# A nanobody interface on a methionine sulfoxide reductase

The target was peptide-methionine (R)-S-oxide reductase from Maritalea, possibly a single domain of it, and the binder was a nanobody. All structures and binding effects here were computed, and none was measured.

Target sequence: MSKTSNTQKSEQDWRRELGELEYHVLRQKGTERAFSHPYNDQQAQGQYVCKGCGAPLFSSTHKYESGSGWPSFFDEAPESAVELQVQRTFFARKLEIVCAACQSHIGHMFEDGPQPTGKRYCTNGTALSFVPQPEDD

Starting nanobody: QVQLQESGGGLVQPGGSLRLSCIASGRTDDIYILGWFRQVPGKERTFVSGINWLGGSTYYVNSVKGRFTISRDRAKNTVYLQMNSLKPEDTAVYYCAADLELSSDDYWGQGTQVTVSS

Co-folded model of the target and the binder:
């Protein structure tokens, strides 16, 4: 299937639908300040999806405290839309995290993460929406 | 946005020592790694040393291991490079550089000249 029409919004559509910081982060590769987003401290169970389009990206089961000041995961959600794009090597290798469905900027991946993956997906909480795990009754 | 200001360069004889300092200001909580590159005229900047800002892990190019020591004082937003046993091939402009966690931009100081000459 080709790209859906819902993932091909114009930048003007994005500006109308997103708040100012969300647009800055998702569409202009902006960065929220360290320690500023409540997802940094969130421990609730559920899934983190792209704020722009709702595609799955990360799971609470992979979330951990990195000390960085940004929401951090050591792996991707199953069947995630995470796409890793090469950024240049400066001091250390890092890759840009992009939502493959809408091409929004999410954050960066580093190879200094914990076992089992050795990866740290460092994300802007502003780029994520949280979907709580359904309750077991 | 991070601004970087180096100091401590100068002229020294072979075998001598210098201590470089770099003060960071602005969004310093965003720093991932702070460190040093150096550049000889007509050549590209090359990595010298870096320190992970939060965890304190240190990195060195092989040619300076055992001679240079990088350290940080997070309270002063400062990184130091202690350069011992200096050699003529260490002559260069030394640049402080910052890599931020979630930024694609590089941040550089203005550079400080180190000259090792008899």

Residues are numbered sequentially along each chain, not by an antibody scheme.

In the starting model, the binder's Ile33, Phe37, Phe47, Ala97, Asp99, Asp106 and Trp108 gathered around the target's Phe90 and Phe91. Binder Asp30, Glu101 and Leu102 met target Trp70, while binder Tyr32 lay against target Phe110. From CDR3, Asp99, Glu101 and Asp106 formed salt bridges to the target's Lys94, Arg120 and Arg88, respectively.

## CDR3 and the target's charged and aromatic residues

Round 1 made E101Y+D105K, and computed binding went down. Binder Glu101 had rested on target Trp70 and paired with Arg120, whereas binder Asp105 only grazed target Arg88. The variant could not be placed reliably. Removing a salt bridge and adding positive charge near an arginine may both have hurt.

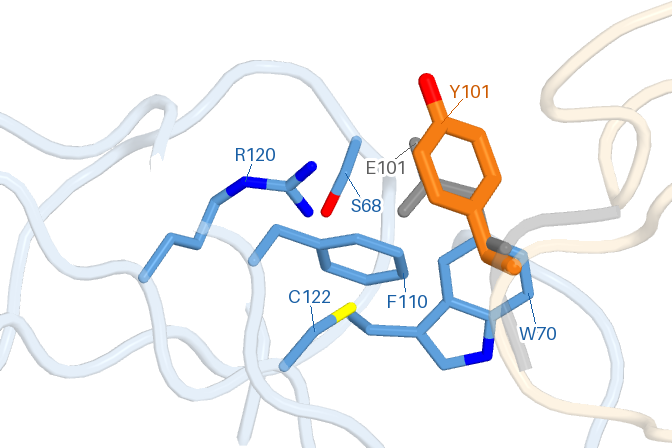
E101Y near target Trp70, Phe110 and Arg120, with the old side chain gray, the new one orange and target residues blue. Throughout, dashed lines are the polar contacts of just the one model drawn; the text counts only contacts that most of the models share.

With A98R+D99P in round 2, the modelled interaction became much weaker. Binder Ala98 had brushed target Phe90 and Phe91, and Asp99 had packed on both while pairing with Lys94. No dependable pose emerged. Arginine may have been too bulky, and proline lacks both aspartate's charge and a backbone NH.

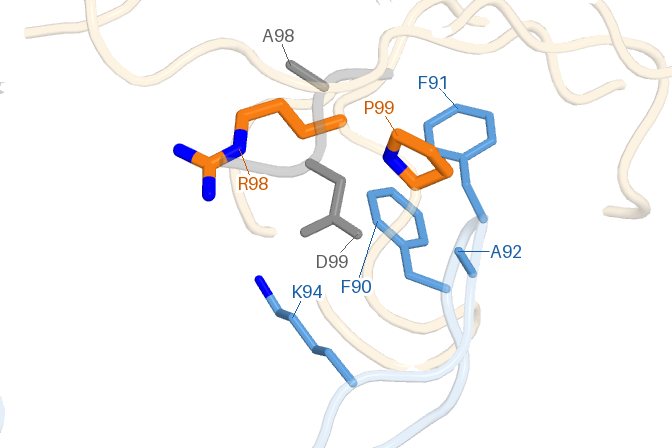
A98R+D99P laid onto the earlier design's pose, beside target Phe90, Phe91 and Lys94.

Round 3 tried I33P+L100N, which badly underperformed in silico. Binder Ile33 had contacted target Phe91, and the Leu100 backbone had hydrogen-bonded to target Lys94. The new arrangement was uncertain. Asparagine could in principle retain a backbone bond, so distortion of CDR1 by proline was a plausible, unisolated cause.

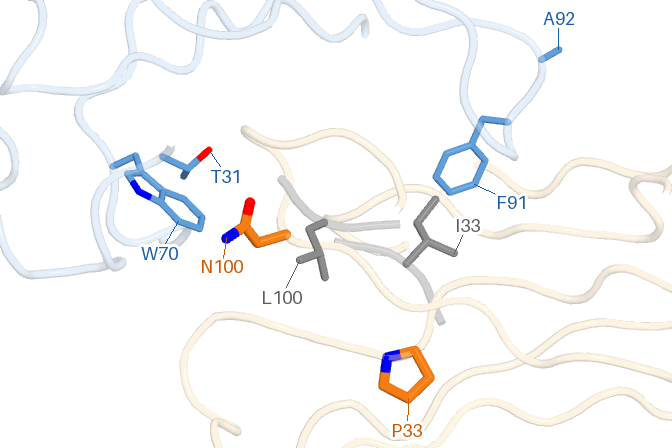
I33P+L100N with target Thr31, Trp70, Phe91 and Ala92.

## CDR1 and CDR2 against the target's loops

In round 4, D30F+L54T sent computed binding sharply down. Binder Asp30 had bonded to the backbone of target Ala34 and touched Trp70, while Leu54 skimmed target Ser66 and Gly67. No convincing complex was obtained. Phenylalanine cannot make that side-chain hydrogen bond, which may have contributed.

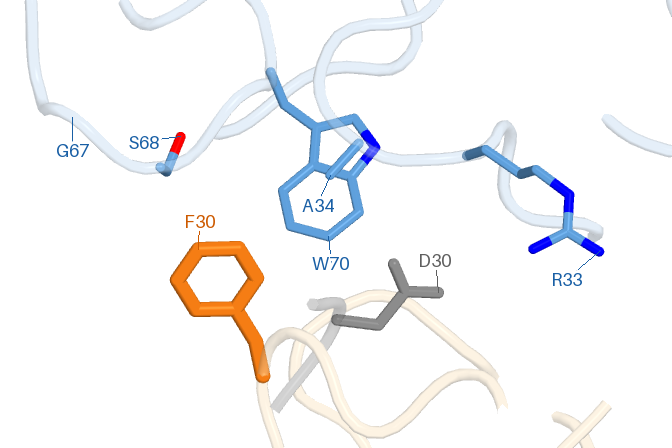
D30F near target Arg33, Ala34 and Trp70.

The round 5 pair, L34E+G35M, greatly weakened the modelled interaction. Both binder residues had made only marginal contact with target Phe91, and the variant's position was unresolved. These sites lie where CDR1 enters the framework, so a buried charge or extra bulk may have disturbed the nanobody itself.

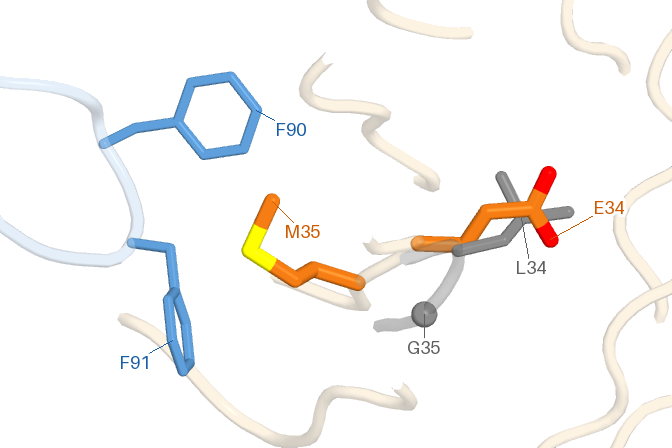
L34E+G35M beside target Phe90 and Phe91.

## The surface around target Trp70 and Phe110

Round 6 introduced E101Y+L102Y, and the variant underperformed in silico. Binder Leu102 had fitted against target Thr31, Trp70, Gly107 and Cys122. Without a trustworthy pose, crowding by the new rings could only be inferred, but tyrosine at 101 again removed the charge facing target Arg120.

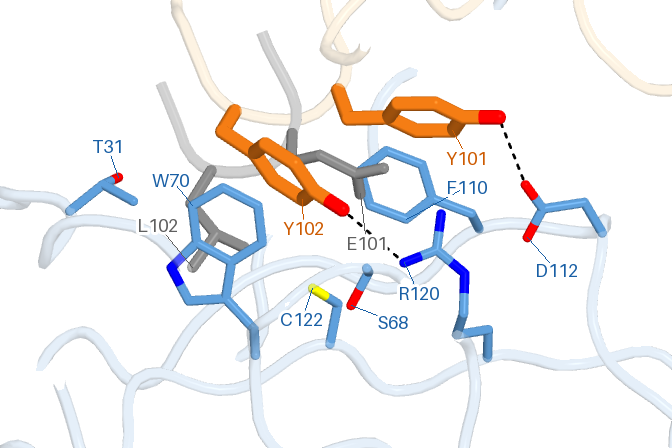
E101Y+L102Y near target Thr31, Trp70, Arg120 and Cys122.

A97V+E101Q left computed binding about level in round 7. Binder Val97 kept target Phe91 but lost Phe90. Gln101 stayed on target Trp70, added Phe110, bonded through its backbone to His108 and replaced the Arg120 salt bridge with a hydrogen bond. A neutral polar partner for Arg120 thus seemed tolerable. With gains and losses elsewhere too, the starting design remained the best so far.

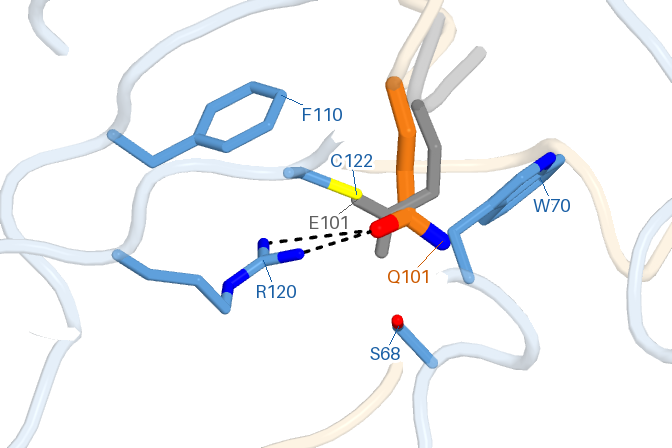
E101Q among target Trp70, Phe110 and Arg120.

Computed binding fell with Y32R+G35W in round 8. Binder Tyr32 had leaned on target Phe110, and no reliable placement was found for the variant. Arginine may have been repelled by target Arg120, while tryptophan demanded far more room than binder Gly35.

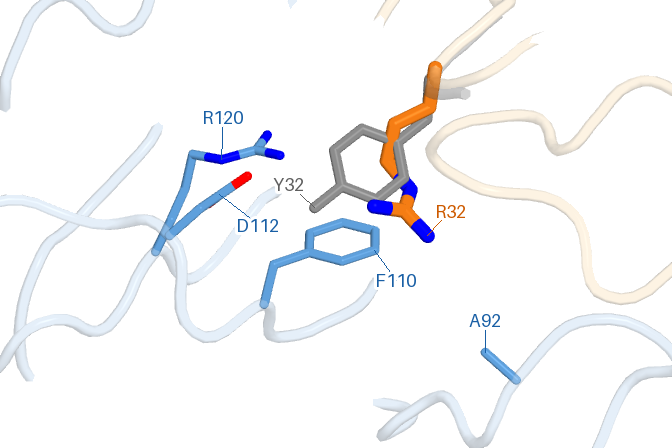
Y32R near target Phe110, Asp112 and Arg120.

For G35I+L102G in round 9, the modelled interaction was far weaker. The binding geometry was left undetermined. Glycine removed the side chain that had reached target Trp70 and Cys122, and isoleucine added branched bulk near target Phe91, so either could have been responsible.

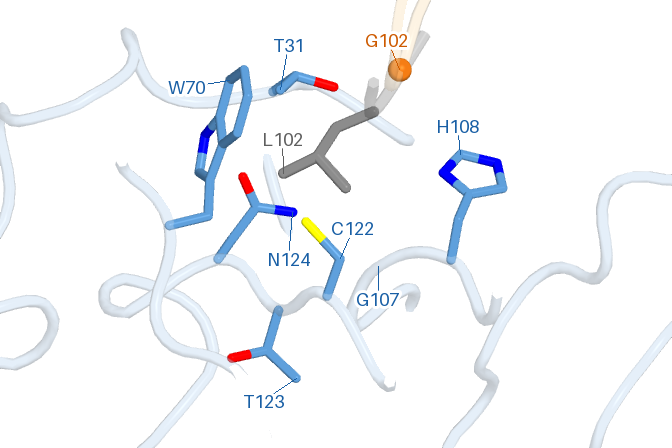
L102G beside target Thr31, Trp70 and Cys122.

Round 10 combined Y32A+G35Y and underperformed heavily in silico. Alanine gave up the ring that had met target Phe110, while tyrosine enlarged binder position 35. The model offered no clear pose, although lost packing and crowding were both plausible.

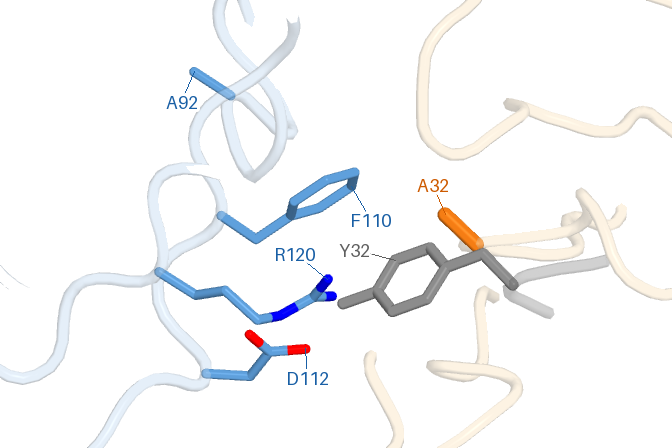
Y32A near target Ala92, Phe110 and Arg120.

In round 11, L102Q+Y107E made computed binding go up, and the variant became the best design so far. Binder Gln102 kept leucine's contacts with target Thr31, Trp70 and Cys122, lost Gly107, and added hydrogen bonds to His108 and the Cys122 backbone. An amide of similar size probably suited this partly polar pocket. Binder position 107 had no lasting target contact before or after, though its contribution could not be excluded. Elsewhere, binder Asn52 gained a bond to target Asp112 and Leu54 met Ser68, while binder Arg27 and Ser104 lost hydrogen bonds.

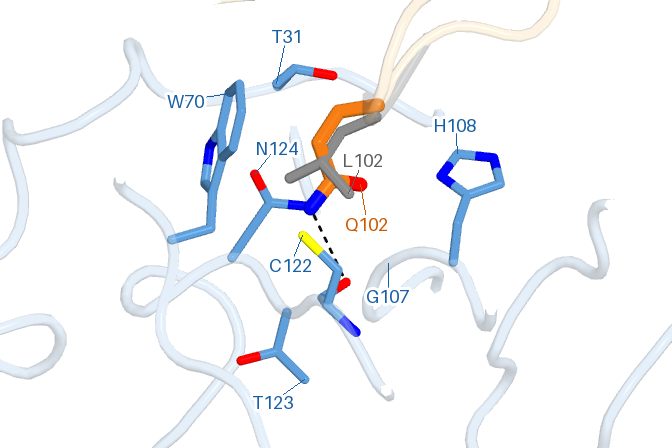
L102Q among target Thr31, Trp70, His108 and Cys122.

## CDR1 and the target surface from Phe90 to Phe110

Round 12 added Y32D+D106R to that design, and computed binding dropped steeply. Binder Tyr32 had by then packed on target Ala92 as well as Phe110, and binder Asp106 had paired with target Arg88. The variant did not settle convincingly. It probably suffered from losing the ring, facing Arg88 with a like charge, or both.

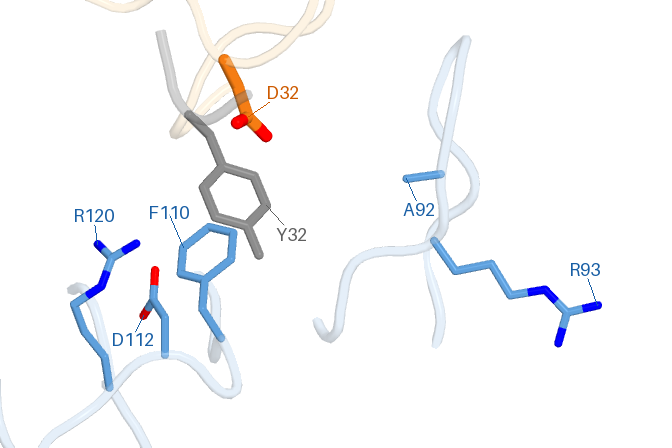
Y32D near target Ala92, Phe110 and Asp112.

The modelled interaction also became much weaker in round 13, with D29S+Y32E. Binder Asp29 had touched target Phe35. No pose could be trusted, but glutamate at 32 seemed a poor substitute for a ring against target Ala92 and Phe110.

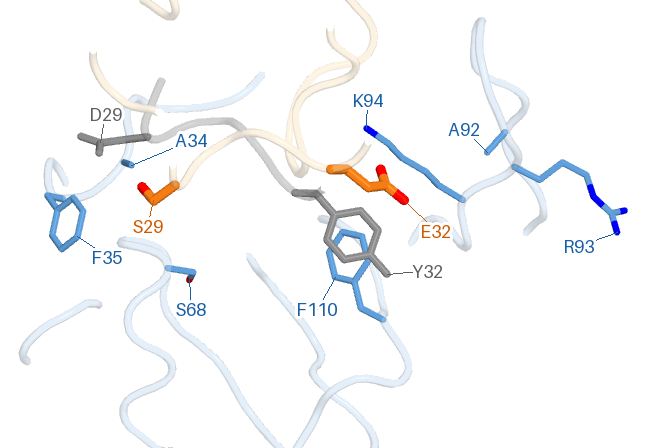
D29S+Y32E with target Phe35, Ala92 and Phe110.

R27Q+Y32R, in round 14, underperformed the best design so far in silico. Binder Gln27 relieved a like-charge approach to target Arg33 but nearly lost contact with it. Binder Arg32 kept target Phe110, lost Ala92 and sat near Arg120, apparently exchanging one repulsion for another. The bond from binder Asn52 to target Asp112 also disappeared.

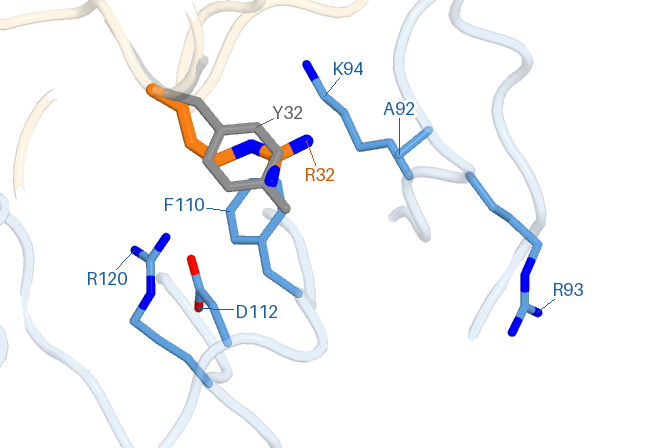
Y32R among target Ala92, Phe110 and Arg120.

Round 15 made G35L+D105H, and computed binding went far down. Binder Leu35 did reach target Phe90 and Phe91, but binder Ala97 and Asp99 lost their packing on Phe91, suggesting that leucine displaced existing contacts. Binder His105 made no persistent contact, where aspartate had grazed target Arg88.

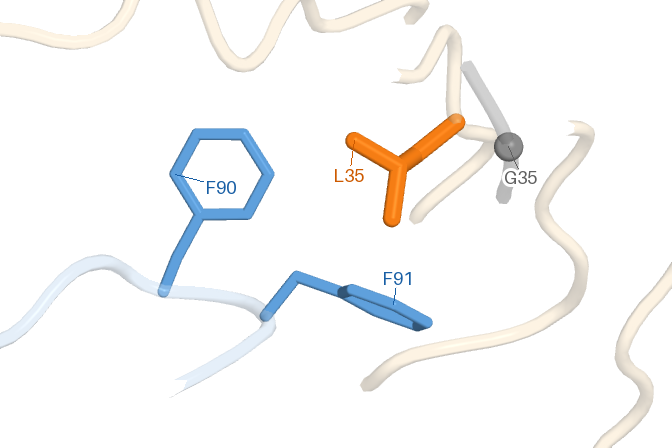
G35L against target Phe90 and Phe91.

With Y32P+G35A in round 16, the modelled interaction weakened greatly. The complex was too uncertain to read. Proline removed the ring facing target Ala92 and Phe110 and may have bent CDR1, so the cost of the small alanine at binder position 35 remained unknown.

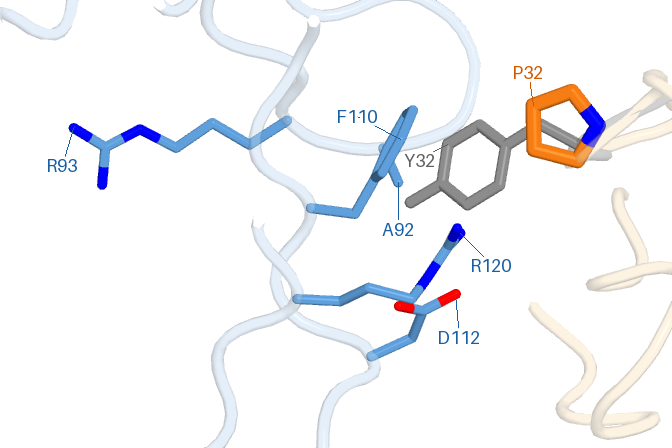
Y32P laid onto the earlier design's pose, near target Ala92 and Phe110.

Round 17 tested Y32W+I33S, which underperformed by a wide margin in silico. Binder Trp32 still met target Ala92 and Phe110, and Ser33 still met Phe91. However, binder Phe37 and Ala97 lost Phe91 as Tyr59 gained it, and Asn52 lost target Asp112. Packing around Phe91 may have loosened, but the contacts did not fully explain so large a fall.

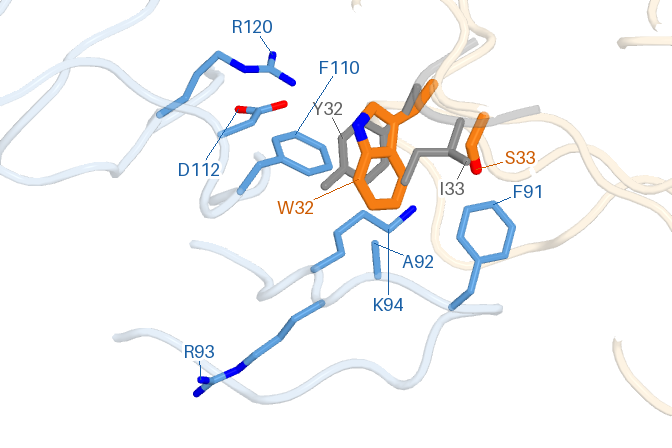
Y32W+I33S with target Phe91, Ala92 and Phe110.

## The CDR3 backbone at target Lys94

In round 18, L100Q+S103G strengthened the modelled interaction, and both edits were kept. Each binder position retained its backbone hydrogen bond to target Lys94. Elsewhere, binder Asp29 gained a bond to the target Ala34 backbone, and Tyr32 bonded to target Asp112 as Asn52 let go. Binder Leu54 lost target Ser68, and Asp99 lost its Lys94 salt bridge. Glycine's flexibility or glutamine's polarity may have let the loop reseat, but the direct contacts did not explain the gain.

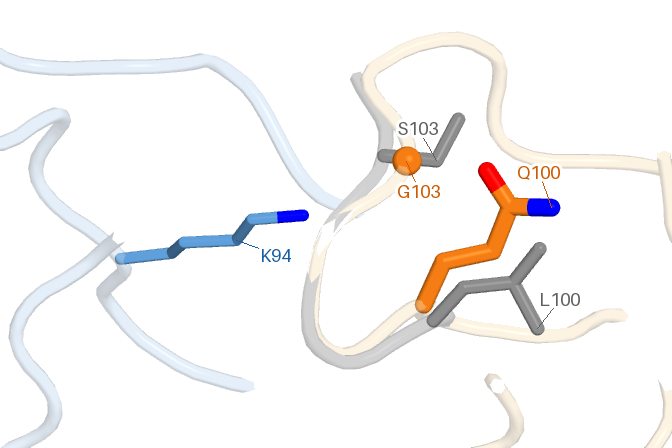
L100Q+S103G beside target Lys94.

## The resulting complex

The best design overall carried L100Q+L102Q+S103G+Y107E. It far outperformed the start in silico, with a moderately confident predicted interface.

Final nanobody: QVQLQESGGGLVQPGGSLRLSCIASGRTDDIYILGWFRQVPGKERTFVSGINWLGGSTYYVNSVKGRFTISRDRAKNTVYLQMNSLKPEDTAVYYCAADQEQGSDDEWGQGTQVTVSS

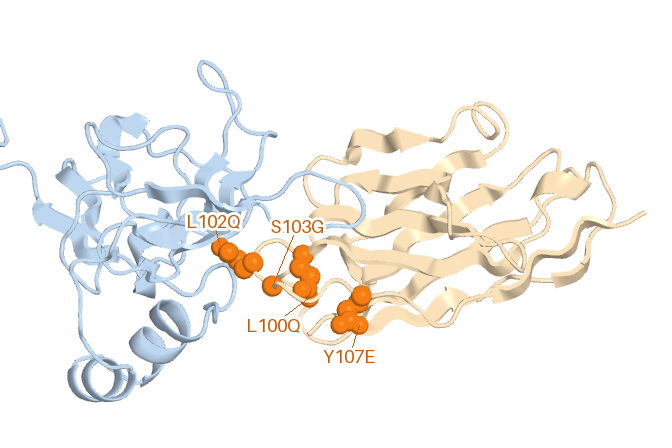
The whole final complex, with the target pale blue, the binder pale orange and side chains differing from the start as orange spheres.

## What the target wants from a binder

The predictions favored enclosing target Phe90 and Phe91 with the binder's hydrophobic Ile33, Phe37, Phe47, Ala97 and Trp108, alongside Asp99, which finally bonded to the target backbone from Phe90 to Ala92. Near target Trp70, they favored mid-sized polar side chains: glutamate, or possibly glutamine, at binder position 101 for target Arg120, and glutamine at 102 for target His108 and the Cys122 backbone. Binder Gln100 and Gly103 held target Lys94 through their backbones, and Tyr32 supplied both a ring for target Phe110 and a hydrogen bond to Asp112.

The predictions disfavored variants that replaced binder Tyr32, enlarged Gly35, put tyrosine at 101 or 102, stripped the side chain from 102, introduced proline at 32, 33 or 99, or placed positive charge near target Arg88 or Arg120. Because every round paired its edits, these preferences describe recurring or chemically plausible patterns, not isolated effects.